# Redesigning a minibinder against a DUF721 domain-containing protein

The target was a DUF721 domain-containing protein from Bacteroidales.

Target sequence: MKRRKSEPIDEVLMRFLRLYGLESPLNEYRLIEFWPEVAGELIASATTDLYISNQKLIVRLSQPALRADLMMMRNKFVNELNAKVGANVIIDIILK

Starting binder: QNVFDRFGPRGARDFRAFLRRLATAAGVFVGEDSEEVRRAQAEIEQAKTLTEAVARTRDFLLRVREQRERREALSQ

Folding the sequences together gives this model.
């Protein structure tokens, strides 16, 4: 009698995502979901546009006064966001 | 509701496009075209959050595997 264990469903899911090129977009959306936690409520509340293009997180803020704060924290936020996802999703944050 | 809607129309549109890709791929991966498959695809496309979309996709894949295992058991 041979006993076979089904592959864990989460491993099947990850292989499915890789097969169809969906793992990278998934990680990008995970990164965006972490934005309020990493950037804090003040910056998150002021964020009016947030998306990833060419490995850069593009951020628009409704309050010009917060731009300097975000500029000073860019490298920290990049590192923390990537760490939350567990992948090097972005390399920079761009204010527009 | 979901963070992508909060952060502008581009984010919301891109998220919906991702959901369509996910649902389409799930149907192709299963290799069947049935009312059950189409219903599962619609459920994935209607997800409001990334967590919901992933969970619905995982649940769909699990149901298909369970159905195939049950079918295989009955053939023995």
């Amino acid at each position: 009698m041979k006993r076979r264990k089904s592959e864990p469903i989460d491993e099947v899911l990850m292989r499915f995502l890789r097969l169809y090129g969906l793992e990278s977009p998934l990680n990008e959306y995970r990164l965006i979901e972490f934005w309020p936690e990493v950037a804090g409520e003040l910056i998150a509340s002021a964020t009016t546009d947030l998306y990833i293009s060419n490995q850069k997180l593009i951020v628009r803020l409704s309050q010009p006064a917060l731009r300097a704060d975000l500029m000073m924290m860019r490298n920290k936020f990049v590192n923390e966001l990537n760490a939350k996802v567990g992948a090097n999703v972005i390399i920079d944050i761009i204010l527009k | 509701q979901n963070v992508f809607d909060r952060f502008g129309p581009r984010g919301a549109r891109d998220f919906r496009a991702f959901l369509r890709r996910l649902a389409t791929a799930a149907g192709v991966f299963v290799g069947e075209d049935s009312e059950e498959v189409r219903r599962a695809q619609a459920e994935i496309e209607q997800a409001k959050t990334l967590t919901e979309a992933v969970a619905r996709t995982r649940d769909f894949l699990l149901r298909v595997r369970e159905q195939r295992e049950r079918r295989e058991a009955l053939s023995q």

All structures and changes in binding described here were computed predictions, and none was checked by experiment.

## The opening loop and the first and third helices

The first design changed binder arginine 6 to valine and alanine 25 to tryptophan, and the model found it far less likely to bind than the starting binder. Arg6, in the opening loop, had formed a salt bridge with the target's Glu41, while Ala25, in the first helix, lay against the target's Phe16 and Tyr20. The mutant had no reliable placement. Valine cannot pair with an acid, and tryptophan may have been too bulky.

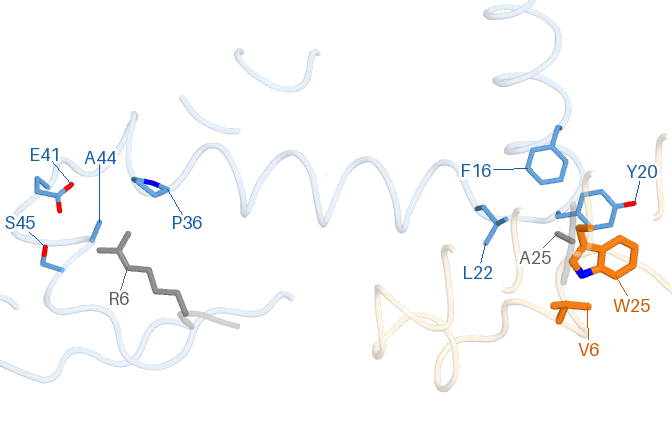
Arginine 6 to valine and alanine 25 to tryptophan, overlaid on the earlier pose near target Glu41, Phe16 and Tyr20, with old side chains gray, new ones orange and target residues blue. Dashes in these pictures mark polar contacts in a single prediction; the discussion ignores those that don't recur across predictions.

Mutating threonine 49 to serine and leucine 50 to alanine made the binder more likely to bind, by the model. Leu50, in the third helix, had touched the target's Leu26, Tyr29, Arg30 and Glu33. Alanine kept the Tyr29 and Arg30 contacts and made a backbone hydrogen bond to Glu33, which the neighboring loop residue Ser49 only grazed. Binder Thr51 also bonded to Glu33, while binder Val54 and Phe7 reached the target's Leu26 and Ile32, respectively. A smaller side chain may have let the helix settle closer. This became the best design so far.

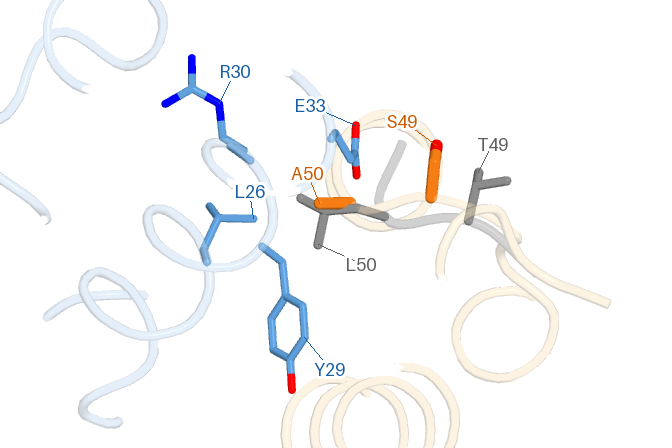
Leucine 50 to alanine and threonine 49 to serine, with target Leu26, Tyr29, Arg30 and Glu33.

With phenylalanine 29 changed to alanine and arginine 65 to glutamate, predicted binding became much less likely, and no dependable complex emerged. Phe29, in the first helix, had nestled among the target's Val12, Phe16, Leu19 and Tyr20, a hydrophobic patch that alanine could hardly cover. Arg65, in the third helix, had touched the target's Ser6 and bonded to its Glu7 backbone. Glutamate could not donate that hydrogen bond, so either mutation might have been responsible.

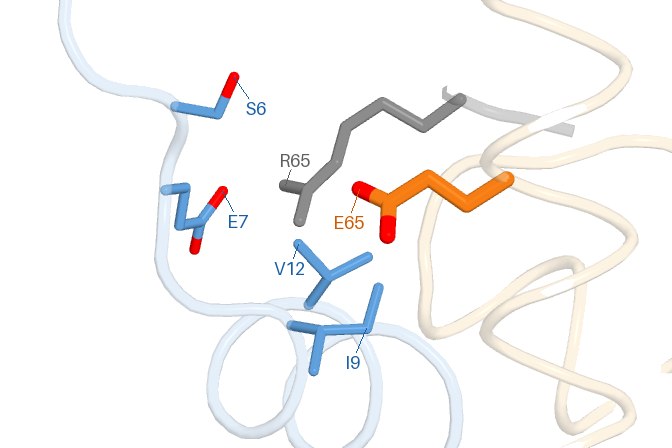
Arginine 65 to glutamate, superimposed on the earlier pose beside target Ser6 and Glu7.

The next design took phenylalanine 7 to leucine and valine 54 to threonine. By the model, it was far less likely to bind. Phe7 had anchored the opening loop against the target's Ile32, Trp35, Pro36, Thr47 and Leu50, pairing its backbone with that of the last. Leucine offered less surface, and threonine brought a hydroxyl to a nonpolar contact with the target's Leu26. Both plausibly hurt, though the uncertain pose could not show how.

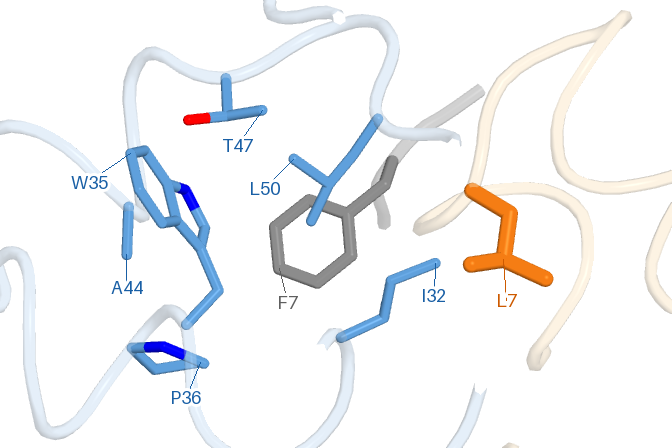
Phenylalanine 7 to leucine, with target Ile32, Trp35, Pro36, Thr47 and Leu50.

Alanine 26 to valine, threonine 57 to isoleucine and phenylalanine 60 to leucine left the binder about as likely to bind, in the model's estimate. Val26 still met the target's Phe16, Ile57 still met its Leu13 and Phe16, and position 60 stayed clear of the interface. Binder Val54 gained the target's Leu13, but binder Leu22 and Ala50 lost its Phe16 and Tyr29, respectively. The extra bulk seemed only to redistribute packing, and the mutations were not kept.

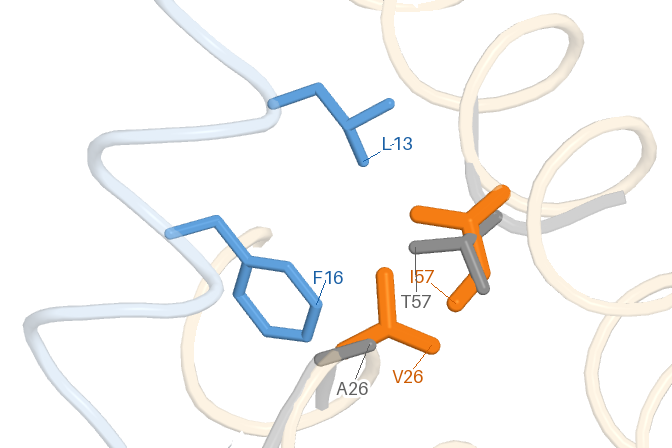
Threonine 57 to isoleucine and alanine 26 to valine, beside target Leu13 and Phe16.

## The charged contacts and the opening loop

Changing arginine 6 to alanine and arginine 58 to lysine gave a design the model considered far less likely to bind and could not place reliably. Alanine removed the charge that had paired with the target's Glu41. Arg58, in the third helix, had lain against the target's Ile9 and formed a salt bridge with its Asp10. Lysine preserved the charge but lacked arginine's broad, flat hydrogen-bonding group, which may have mattered.

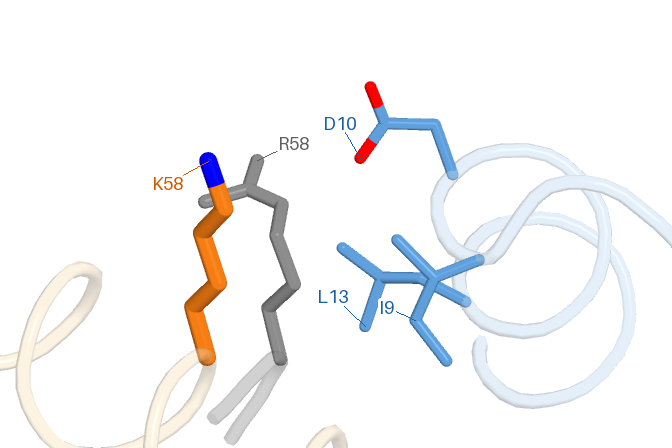
Arginine 58 to lysine, laid onto the earlier pose near target Ile9, Asp10 and Leu13.

Phenylalanine 7 to isoleucine, again with arginine 58 to lysine, also sharply lowered the modelled likelihood of binding. No convincing pose remained. Like leucine, isoleucine could not reproduce a flat ring against the target's Trp35 and Pro36. However, lysine 58 had now appeared in two poor designs, so the loop mutation could not be blamed alone.

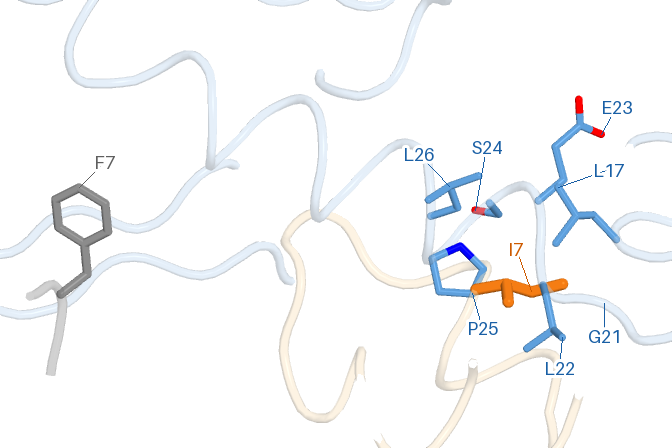
Phenylalanine 7 to isoleucine, overlaid on the earlier pose, with target Leu17 and Gly21 through Leu26.

A design combining valine 3 to phenylalanine, arginine 65 to glutamine and arginine 68 to glutamate was much less likely to bind, according to the model. Val3, in the opening loop, had touched the target's Glu33, and Arg65 its Ser6 and Glu7. Arg68, further along the third helix, had no stable contact. A bulky ring or the loss of positive charge near an acidic surface might have interfered, but without a trustworthy pose the cause stayed open.

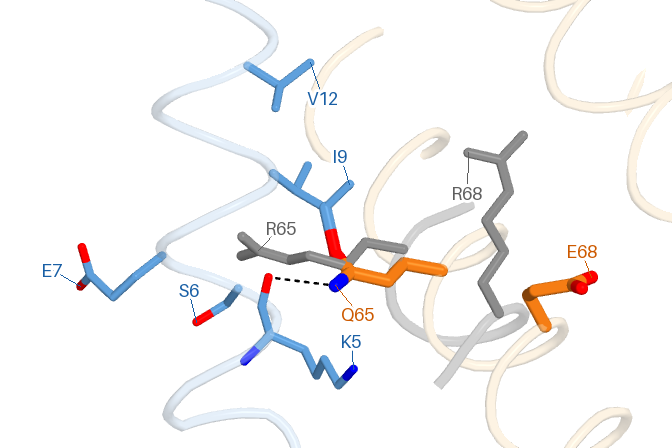
Arginine 65 to glutamine and arginine 68 to glutamate, near target Lys5, Ser6 and Glu7.

## The third helix and the far end of the first

Returning serine 49 to threonine while changing alanine 50 to valine made little difference to how likely the model thought binding was. Thr49 only brushed the target's Glu33. Val50 touched the same target residues as the original leucine while retaining alanine's backbone bond to Glu33. Binder Thr51 lost its bond to Glu33, Phe15 its bond to the target's Tyr29, and Phe7 its contact with the target's Ile32. Since restoring threonine cost little, the earlier gain probably came from shortening Leu50. Ser49 and Ala50 stayed.

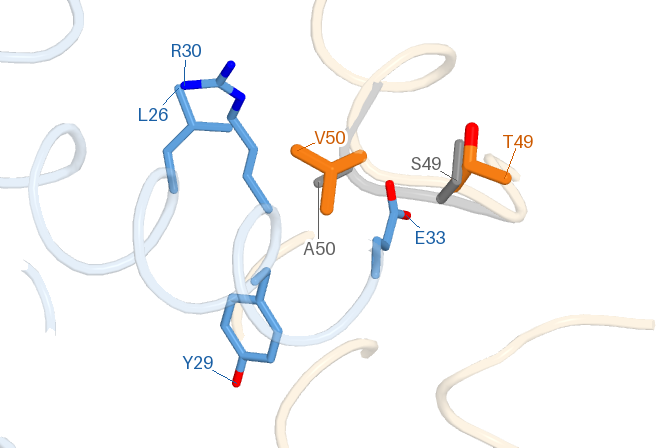
Alanine 50 to valine and serine 49 to threonine, with target Leu26, Tyr29, Arg30 and Glu33.

When phenylalanine 29 became tyrosine and arginine 65 became glutamate, the binder was far less likely to bind, by the model, and its position was uncertain. Tyrosine kept the ring but added a hydroxyl at the patch around the target's Val12 and Leu19. Glutamate again put a negative charge near the target's Glu7. That shared mutation could explain both this design and the one with alanine 29.

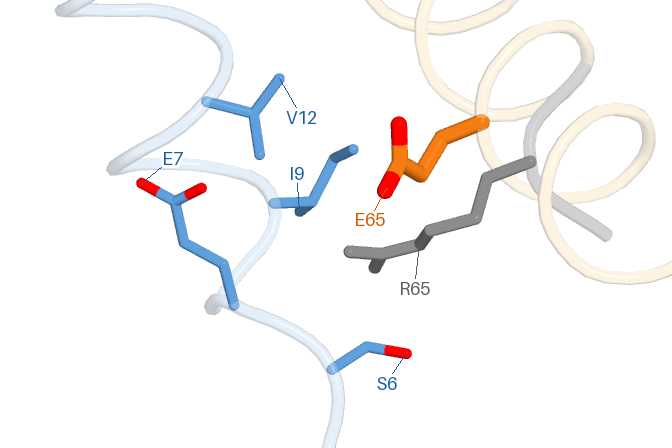
Arginine 65 to glutamate, placed on the earlier pose with target Ser6, Glu7, Ile9 and Val12.

Alanine 26 to arginine and leucine 62 to lysine produced a steep fall in the predicted chance of binding. Ala26 had rested on the target's Phe16, and Leu62, in the third helix, on its Ile9. Both mutations put long, charged side chains at nonpolar contacts. The cost of shielding those charges from water may explain why no firm pose was found.

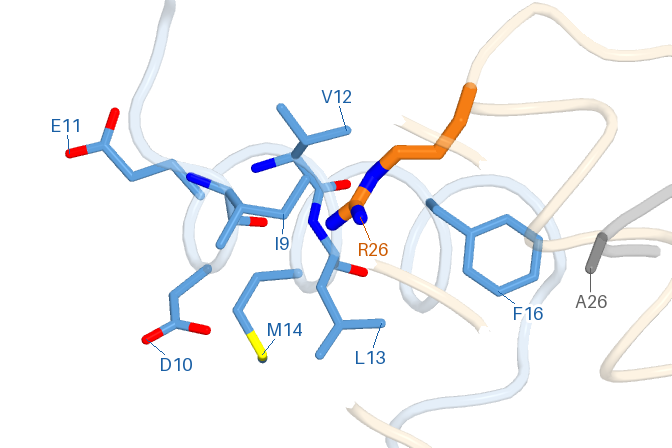
Alanine 26 to arginine, superimposed on the earlier pose near target Val12, Leu13 and Phe16.

The model likewise judged arginine 6 to methionine, paired with glutamate 69 to glutamine, far less likely to bind, and offered no secure placement. Methionine had length but no charge for the target's Glu41. Glu69, late in the third helix, had accepted a hydrogen bond from the target's Ser6, which glutamine could in principle still do. Every replacement of Arg6 had fared badly, suggesting that its salt bridge mattered, although each came with another mutation.

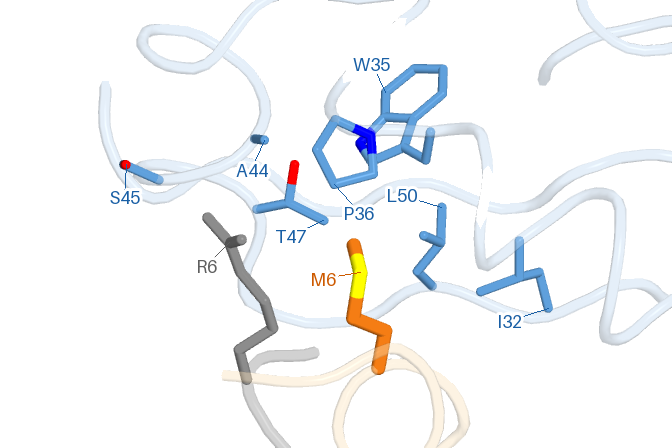
Arginine 6 to methionine, laid onto the earlier pose near target Trp35, Pro36, Ala44 and Ser45.

## The first helix and the surrounding contacts

Glycine 11 to leucine, valine 28 to glutamate and arginine 65 to glutamine yielded a design more likely to bind, by the model. Gly11, early in the first helix, had scarcely reached the target. Leucine packed against the target's Tyr29 and Ile32, while binder Phe7 gave up Ile32. Glu28 kept valine's contact with the target's Tyr20, to which binder Phe29 added a backbone hydrogen bond. Gln65 no longer touched the target's Ser6 but still bonded to its Glu7 backbone, so glutamine was evidently tolerable in this company. Leu11 offered the clearest explanation, filling space and favoring a helix more than glycine does, but it was not tested alone. This became the best design so far.

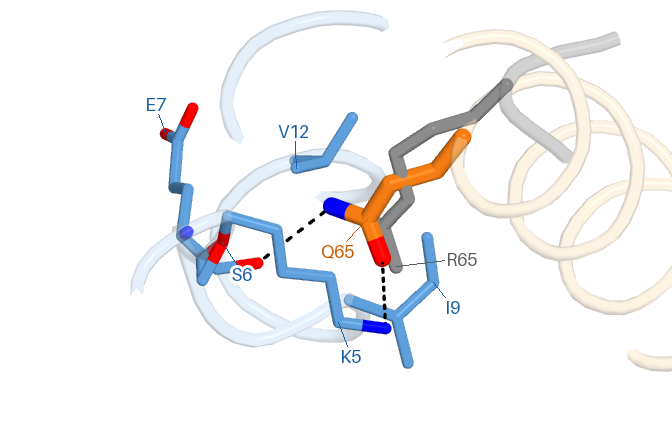
Arginine 65 to glutamine, with target Lys5, Ser6, Glu7, Ile9 and Val12.

Binding became far less likely in the model after alanine 26 was changed to aspartate, phenylalanine 29 to isoleucine and glutamine 65 back to arginine. No reliable pose resulted. Arginine had already been compatible with the target's Glu7 backbone, so suspicion fell on the other mutations. Aspartate put a charge against the target's Phe16, and isoleucine removed the ring from the adjoining hydrophobic patch.

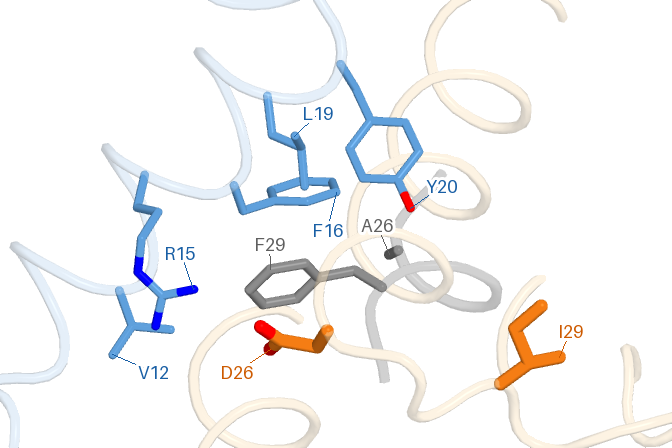
Phenylalanine 29 to isoleucine and alanine 26 to aspartate, overlaid on the earlier pose near target Val12, Phe16, Leu19 and Tyr20.

Phenylalanine 15 to glutamate, phenylalanine 18 to methionine and glutamine 65 to leucine made the binder less likely to bind, as modelled. In the first helix, Glu15 kept its contacts with the target's Tyr29 but sat near the like-charged Glu33. Met18 held the target's Pro25, Leu26 and Tyr29 but lost its Leu22. Leu65 traded the bond to the target's Glu7 for packing on its Val12. Nearby contacts shifted too, and repulsion, reduced aromatic packing or the missing hydrogen bond could each have contributed.

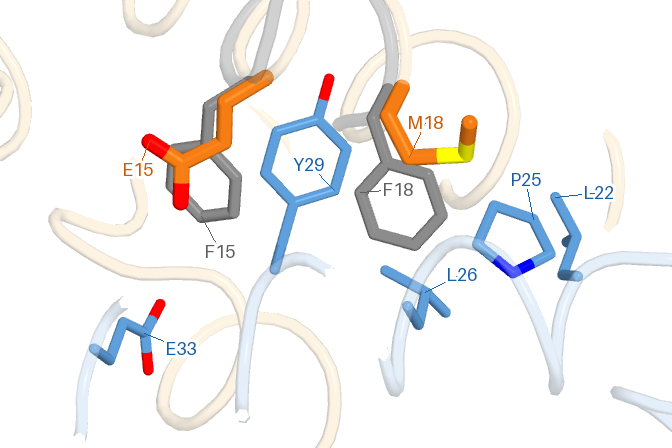
Phenylalanine 18 to methionine and phenylalanine 15 to glutamate, with target Leu22, Pro25, Leu26, Tyr29 and Glu33.

Glutamate 28 to isoleucine, threonine 57 to isoleucine and leucine 61 to methionine left the design neither more nor less likely to bind, by the model. Ile28 still touched the target's Tyr20, and Ile57 and Met61 covered its Leu13 and Phe16 as their predecessors had. These positions appeared tolerant, and the charge of Glu28 seemed unnecessary. The best design so far was retained.

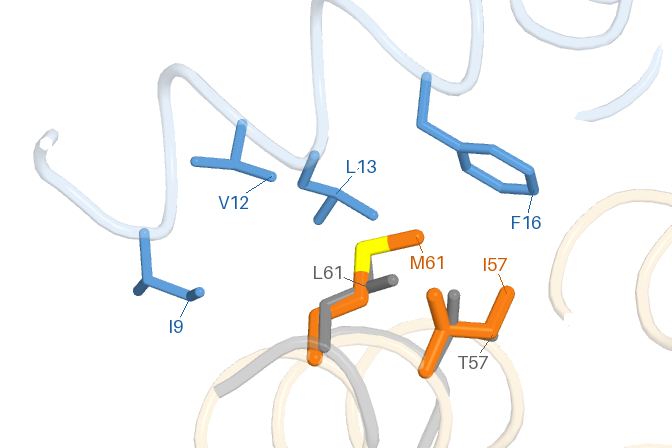
Leucine 61 to methionine and threonine 57 to isoleucine, near target Leu13 and Phe16.

With leucine 11 mutated to alanine and alanine 26 to valine, the model rated the binder less likely to bind. Ala11 lost the target's Tyr29 and Ile32 and only skimmed its Leu50. Binder Phe7 regained Ile32, but binder Phe15 lost its backbone bond to Tyr29. Val26 still met the target's Phe16 and had been tolerated in an earlier combination, which pointed to the packing of Leu11 as the important loss.

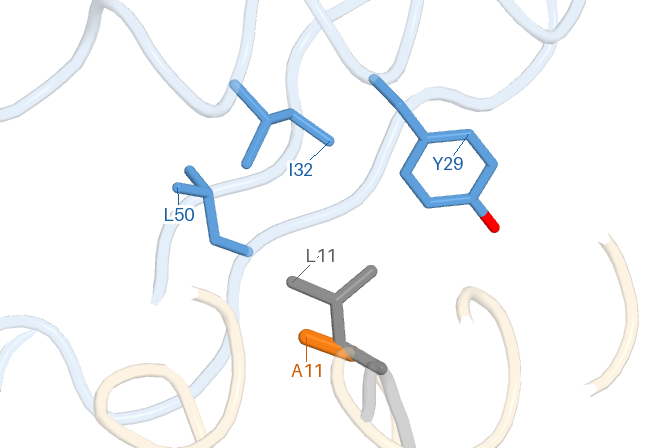
Leucine 11 to alanine, with target Tyr29, Ile32 and Leu50.

Valine 3 to arginine, alanine 25 to glutamate and alanine 50 to arginine gave a design predicted to be far less likely to bind, with no credible placement. Val3 had only grazed the target's Glu33, but both alanines had made close contacts. Glu25 would bring a charge against the target's Phe16 and Tyr20, while Arg50 might crowd its Tyr29 and repel its Arg30.

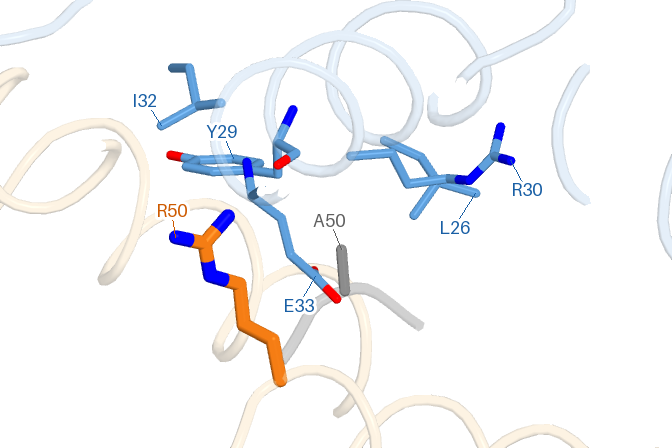
Alanine 50 to arginine, laid onto the earlier pose near target Tyr29, Arg30 and Glu33.

## The complete interface

The best design overall carried glycine 11 to leucine, valine 28 to glutamate, threonine 49 to serine, leucine 50 to alanine and arginine 65 to glutamine. By the model, it was far more likely to bind than the starting binder, and its interface was predicted with confidence.

Final binder: QNVFDRFGPRLARDFRAFLRRLATAAGEFVGEDSEEVRRAQAEIEQAKSATEAVARTRDFLLRVQEQRERREALSQ

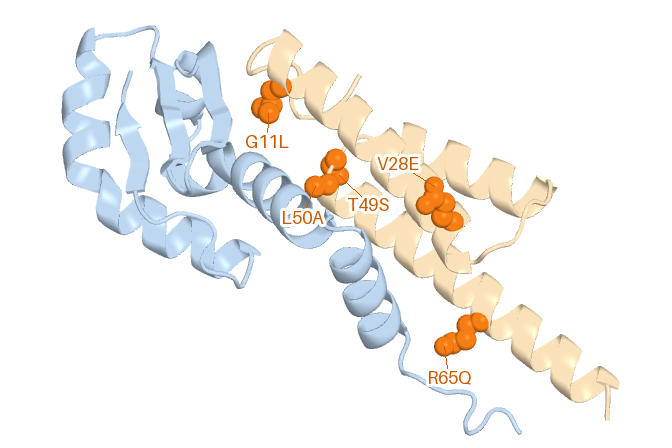
The whole final complex, with the target pale blue, the binder pale orange and side chains that differ from the start as orange spheres.

The predictions favored broad hydrophobic coverage of the target's helices. That meant binder Phe7 against the target's Trp35 and Pro36, Phe15 and Phe18 around its Tyr29, and Phe29 in the patch around its Phe16 and Tyr20. A leucine-sized side chain at binder position 11 suited the target's Tyr29 and Ile32, and Leu62 suited its Ile9. Small residues were preferred at binder positions 25, 26 and 50, with valine acceptable at the last two. Positions 28, 57 and 61 allowed some variation.

Around this core, the model favored binder Arg6 and Arg58 opposite the target's Glu41 and Asp10, and a hydrogen-bond donor, glutamine or arginine, at position 65 for the target's Glu7 backbone. Because mutations always came in groups, these preferences remained inferences. The changes to avoid, by the predictions, were removing the aromatic anchors or salt bridges, adding large or charged side chains at the tight nonpolar contacts, and placing acids near the target's Glu7 or Glu33.